Designing a nanobody against the mRNA interferase MazF

The target was the mRNA interferase MazF from Paenibacillaceae: MDKDPEISEIWTARIYFKGKVGKNKPRPVLIINFQEESGEYTIQEITSVKPKDPPTYYDGFKKVIEKWKESGLDEPSYVKCAPTNTHKVERVRLKDYIGITSEDDFEAIIEKIFDSRKLPK

The starting nanobody, numbered sequentially along its chain, was: EVQLVESGGGLVKPGGSLRLSCAASGFKIRFYRMFWFRQAPGKEREFVSAISLGRRPKYADSVKGRFTISRDNAKNSLYLQMNSLRAEDTAVYYCVTMLLDGGPLEEYWGQGTLVTVSS

All structures and effects on binding were predicted by computation, and none was measured.

Taken on its own, L99Q in the binder's CDR3 was predicted to favor binding strongly. The starting nanobody could not be placed reliably on the target, whereas the variant settled with Q99 just brushing target N33 and Q35. Glutamine may suit these polar neighbors better than leucine, although such light contact hardly explains so large a gain. This variant became the template, the design on which further changes were made.

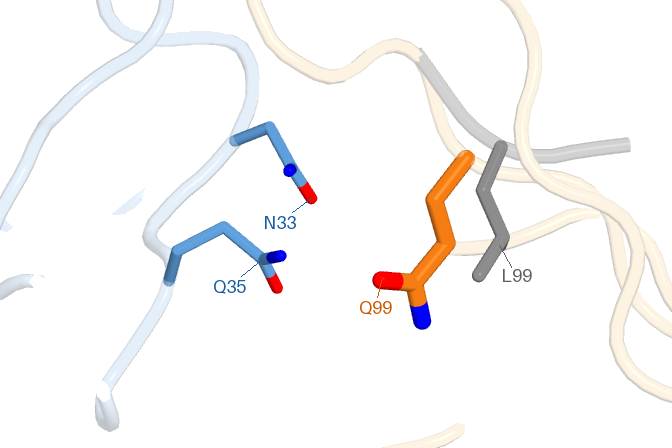
L99Q beside target N33 and Q35, with the old side chain gray, the new one orange and target residues blue. Here and below, any dashes link polar atoms that lie close in one sampled model; the description keeps to bonds found in a majority of the models.

Next to the template, the variant with G102S and Y108L in CDR3 was predicted to bind far worse. The backbone of G102 had hydrogen-bonded to target T42, while serine lay against target T86, H87 and K88 instead. Binder position 108 gave up only a faint contact with target Q35, but nearby L100 lost its own backbone bond to target T42, suggesting that the loop was poorly seated.

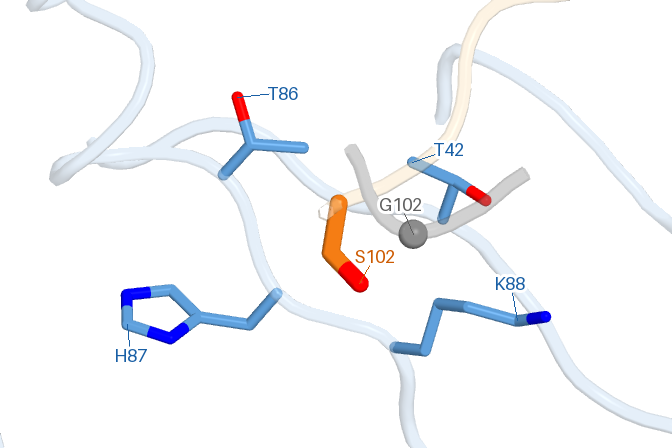
G102S with target T42, T86, H87 and K88.

Modeling suggested that, upon R33P in CDR1 and L100I in CDR3, the binder lost much of its affinity. Proline still met target F114 but could not reproduce the arginine's hydrogen bond to the backbone of target P120. I100 added packing against target I32 and I113, yet lacked the backbone bond to target T42. Contacts in CDR2 weakened too, and either change could have been responsible.

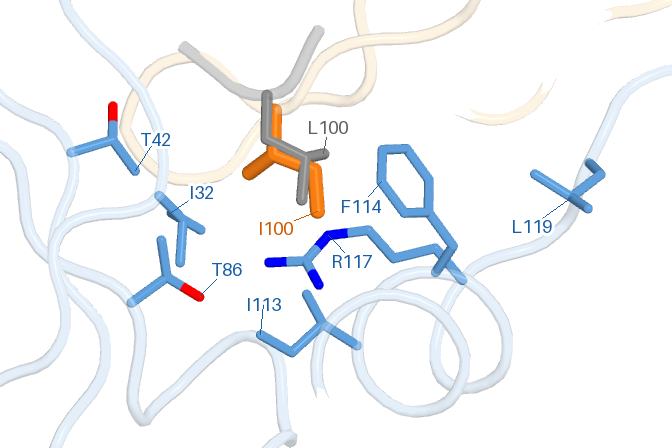
L100I among target I32, T42, I113, F114 and R117.

Taken together, Y32F in CDR1 and G54L in CDR2 were predicted to favor binding. F32 stayed against target I7 and replaced the tyrosine's hydrogen bond to target N33 with packing, while binder Q99 now bonded to that asparagine. L54 kept the backbone bond to target E107 and laid a side chain across target E103, D104 and E107. Binder L53 also gained a backbone bond to target E107. Fuller coverage of this helix may have helped, though neither change was tested alone. Both entered the template.

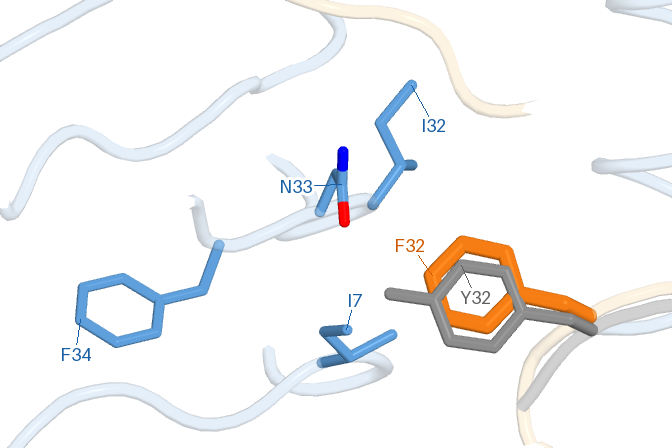
Y32F near target I7, I32, N33 and F34.

Compared with this template, the variant with F32H and R56A was expected to bind far worse. Histidine lost the packing against target I7 and only grazed target N33 and F114, while alanine removed the CDR2 salt bridge to target E107. The binder shifted, and new salt bridges from its R33 to target E111 and D115 apparently could not make up for the loosened CDR2.

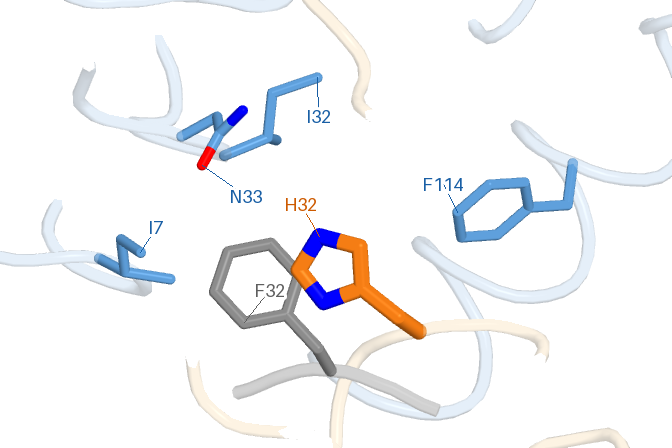
F32H with target I7, I32, N33 and F114.

Upon R33P and M98P, the binder's modeled affinity fell sharply. R33 had hydrogen-bonded to the backbone of target P120, and M98 in CDR3 had rested against the same residue. Both prolines packed against target F114, but neither engaged P120, so the pair probably weakened the hold on the target's C-terminal tail.

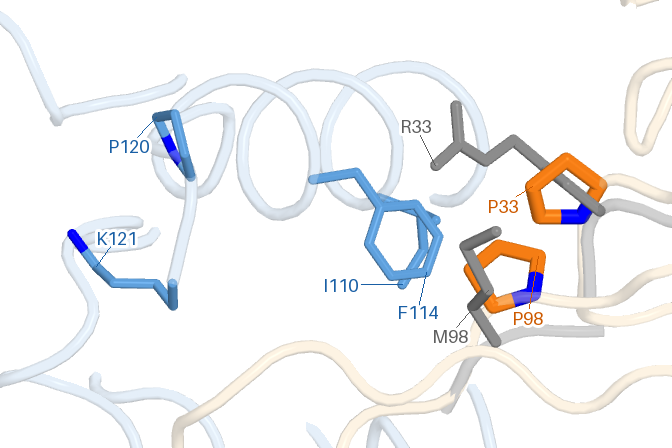
R33P and M98P near target F114, P120 and K121.

By itself, G103P in CDR3 was predicted to disfavor binding strongly. The glycine had scarcely met target T86, and proline only skimmed target P83 and R117. The larger effects lay elsewhere: binder L100 lost its backbone bond to target N33, and binder L53 and R56 lost their bonds to target E107. Proline restricts the backbone, and a reshaped loop may have disturbed the wider interface.

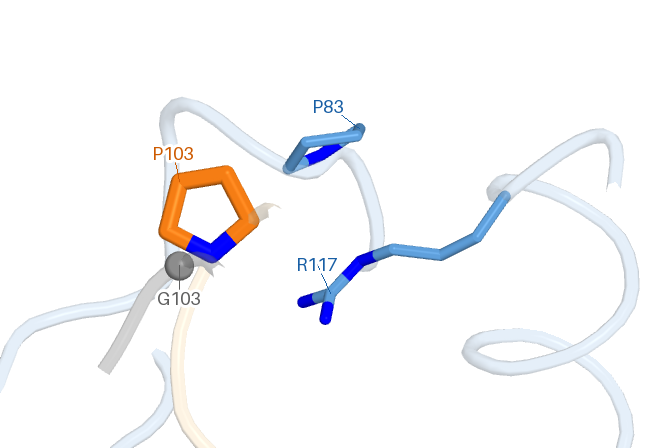
G103P beside target P83 and R117.

Next to the template, the variant with R33P and K58S bound far worse in the prediction. Serine removed a positive charge in CDR2 that had sat close to target K121, which should ease repulsion. However, proline again gave up the bond to target P120, and binder S52 and L53 lost their hydrogen bonds to target E107. Any electrostatic relief seemed to be outweighed.

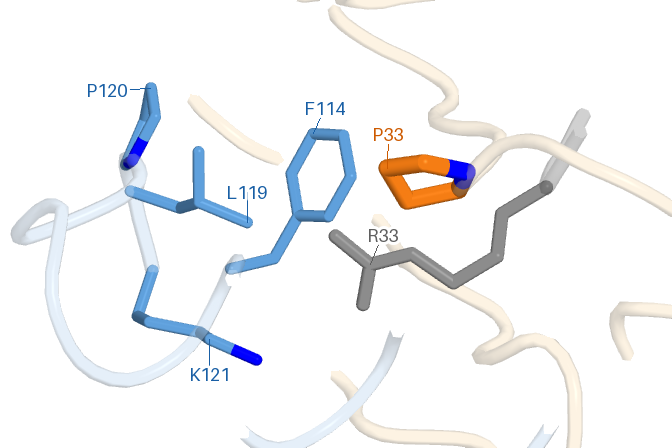
R33P with target F114, L119, P120 and K121.

Modeling suggested that G102Y cost the binder much of its affinity. Tyrosine leaned on target K88, but the backbone bond to target T42 disappeared, as it had with serine, and binder F31 came away from target F106. This single change suggested that the small size or backbone freedom of glycine let CDR3 approach the target strand closely.

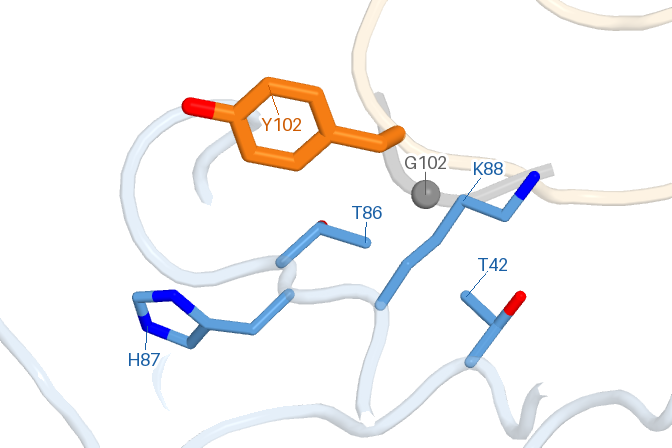
G102Y among target T42, T86, H87 and K88.

Taken on its own, L54N appeared to disfavor binding in the model. Asparagine kept the backbone bond to target E107 and added hydrogen bonds to target D104 and E107, but lost the leucine's packing against target E103 and D104. Polar groups must shed water to pair with each other, so even on this acidic surface the new bonds may have been worth less than the packing.

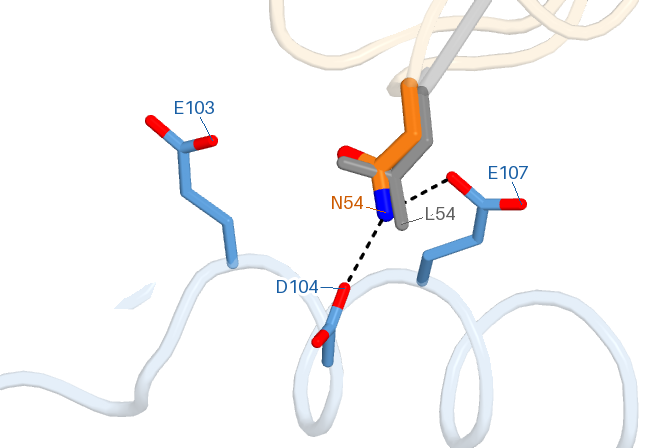
L54N against target E103, D104 and E107.

Relative to the template, the variant with R33P and R56K was predicted to bind far worse. The arginines had engaged the backbone of target P120 and the carboxylate of target E107, respectively. Although lysine preserved the charge at position 56, no reliable binding arrangement emerged, so there were no new contacts from which to apportion the loss.

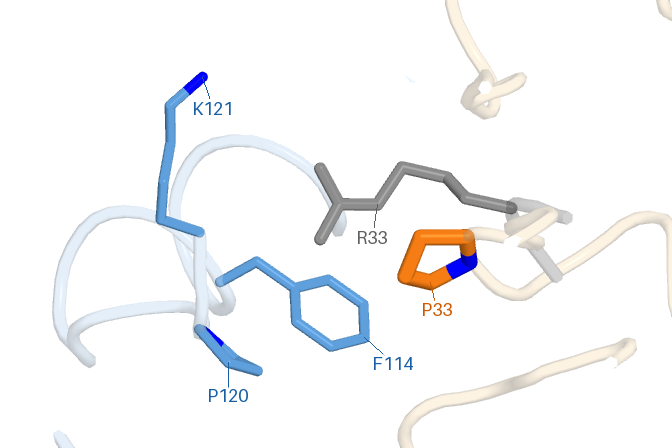
R33P with target F114, P120 and K121.

Upon F31V in CDR1, the binder suffered a large loss of computed affinity. F31 had packed against both I7 and F106 of the target, and the variant could no longer be positioned with confidence. The short, branched valine probably lacked the reach of the aromatic ring across this hydrophobic patch.

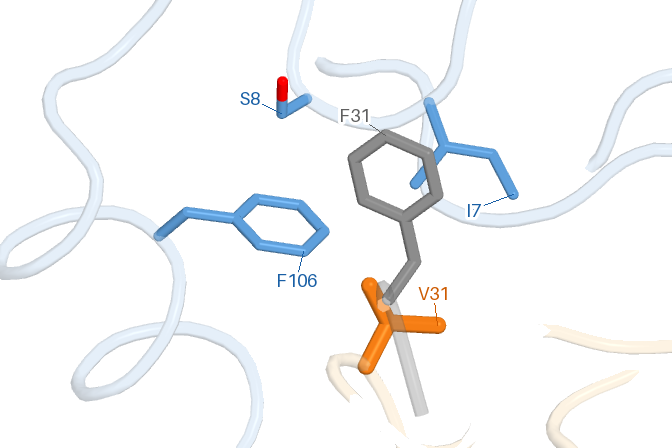
F31V near target I7, S8 and F106.

Together, G26D in CDR1 and K58E in CDR2 were predicted to disfavor binding. Position 26 lost a marginal contact with target E36. E58 removed the like-charge pairing with target K121 but hardly touched that lysine and formed no salt bridge. These small differences did not explain the decline.

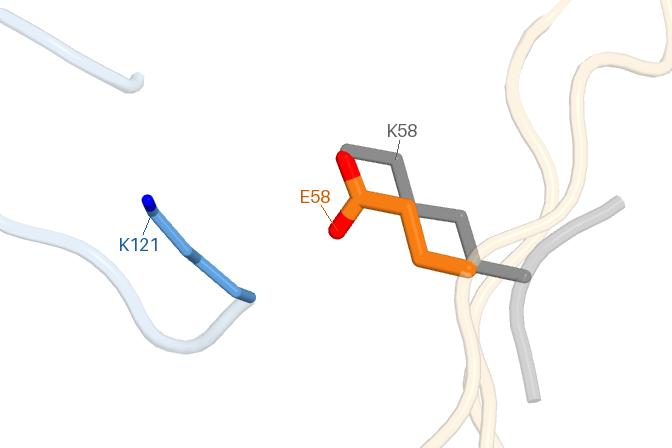
K58E beside target K121.

Next to the template, the variant with R33L and R56F was expected to bind far worse. Leucine packed against target I110 and F114 without bonding to target P120, and phenylalanine traded the salt bridge to target E107 for a glancing contact. Binder L53 also lost its hold on that glutamate. Hydrophobic side chains seemed unable to replace the polar interactions of this pair of arginines.

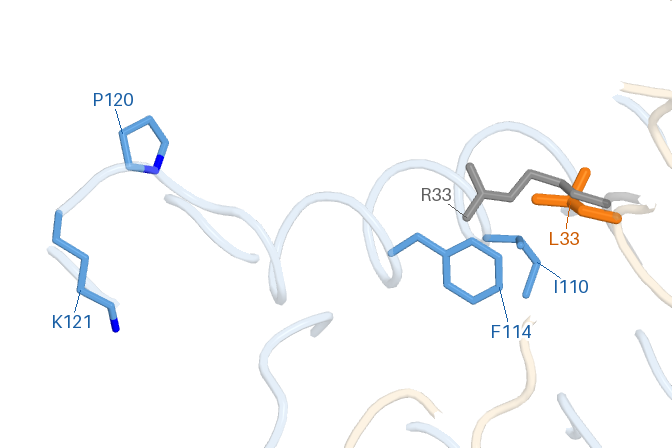
R33L among target I110, F114, P120 and K121.

Modeling suggested that, upon L53Y and Q99L, affinity dropped steeply. Tyrosine retained packing against target F106 and E107 and hydrogen-bonded to the helix backbone, but neighboring binder L54 lost its backbone bond to target E107. Restoring leucine at position 99 removed the glutamine's bond to target N33. The earlier gain from L99Q made this reversal a likely contributor, leaving the tyrosine's effect uncertain.

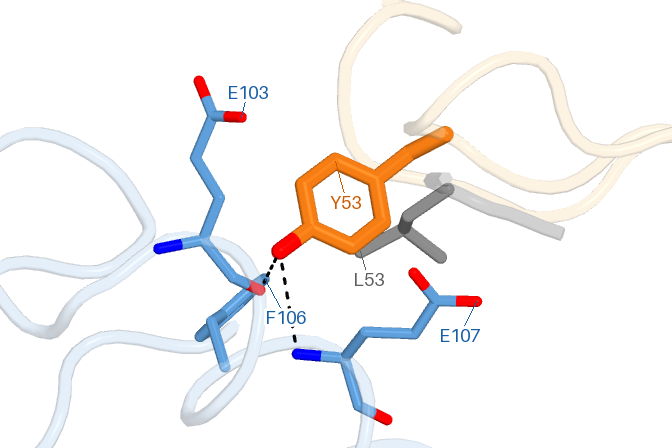
L53Y against target E103, F106 and E107.

As a pair, R33D and M98W were predicted to disfavor binding strongly. Both original residues had contacted target P120, and the variant found no dependable placement. Reversing a charge while adding a bulky ring may have spoiled the fit beside the target's tail, but no contacts were available to confirm this.

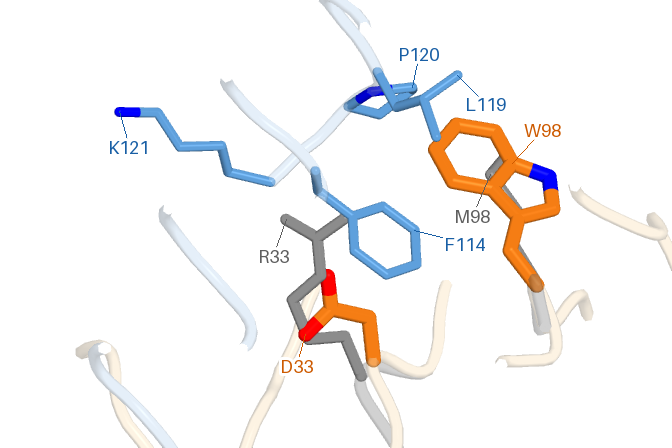
M98W and R33D, laid onto the template's pose, near target F114, L119, P120 and K121.

Compared with the template, the variant with G103D and L105F in CDR3 bound worse in the model. F105 kept the leucine's contacts with target F114 and L119 and extended to target R117 and P120, while D103 found no lasting partner. Meanwhile binder L100 lost its backbone bonds to target N33 and T42, and binder D101 lost its salt bridge to target K88. The added packing apparently did not repay these losses.

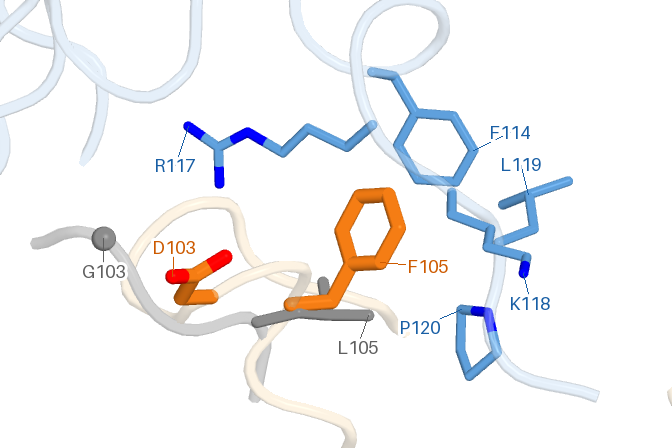
L105F and G103D with target F114, R117, L119 and P120.

Upon D101E and G102P, the binder lost predicted affinity. Glutamate maintained the salt bridge to target K88 and added hydrogen bonds to target Q35 and R117. Proline rested on target T86, H87 and K88 but, like the other replacements for G102, lacked the backbone bond to target T42. Binder L100 lost its backbone bonds too, again suggesting that main-chain pairing mattered more than extra contacts.

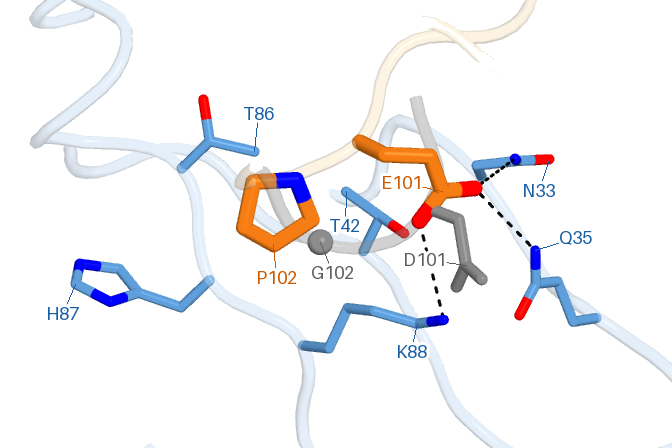
D101E and G102P near target Q35, T42, T86, H87 and K88.

Taken together, S52T in CDR2 and D101V in CDR3 were predicted to favor binding. Threonine preserved the serine's hydrogen bond to target E107 and, with its extra methyl group, also packed against that residue. Valine stayed against target Q35 while giving up the salt bridge to target K88, which was evidently dispensable in this setting. The gain could not be assigned to either change alone, and both were kept.

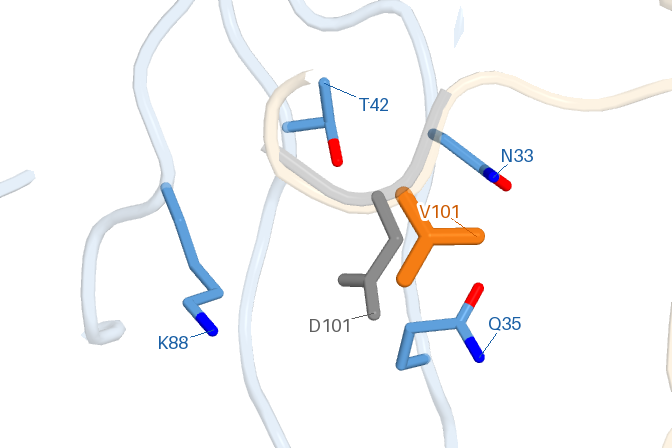
D101V among target N33, Q35, T42 and K88.

The best design overall carried L99Q, Y32F, G54L, S52T and D101V. It had a confidently modeled interface and was predicted to bind far better than the starting nanobody.

Its sequence was: EVQLVESGGGLVKPGGSLRLSCAASGFKIRFFRMFWFRQAPGKEREFVSAITLLRRPKYADSVKGRFTISRDNAKNSLYLQMNSLRAEDTAVYYCVTMQLVGGPLEEYWGQGTLVTVSS

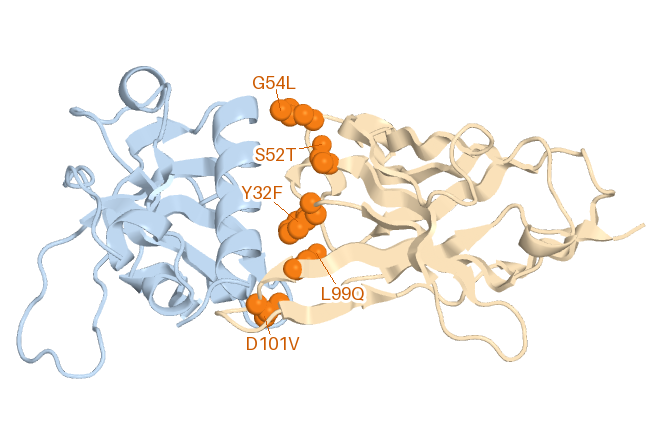
The final complex, with the target pale blue, the binder pale orange and side chains that differ from the start as orange spheres.

On the target helix bearing E103, F106 and E107, the predictions favored a mixture of polar bonds and nonpolar packing. Target E107 was the focus, engaged by the hydroxyl of binder T52, the backbones of L53 and L54, and the charge of R56. Leucine served better than asparagine at binder position 54. In CDR1, R30 paired with target E103, the aromatic F31 and F32 covered target I7, and R33 joined M98 and L105 of CDR3 around target F114. Every variant that replaced binder R33 or R56 fared far worse, although neither was changed alone.

Along the target's strands, the predictions favored a CDR3 that could pair its backbone with target N33 and T42. In the binder this meant a polar glutamine at 99, leucine at 100 and glycines at 102 and 103, with valine accepted at 101. They argued against replacing those glycines, shrinking the ring at position 31, or adding side-chain contacts at the expense of the backbone hydrogen bonds in CDR2 and CDR3.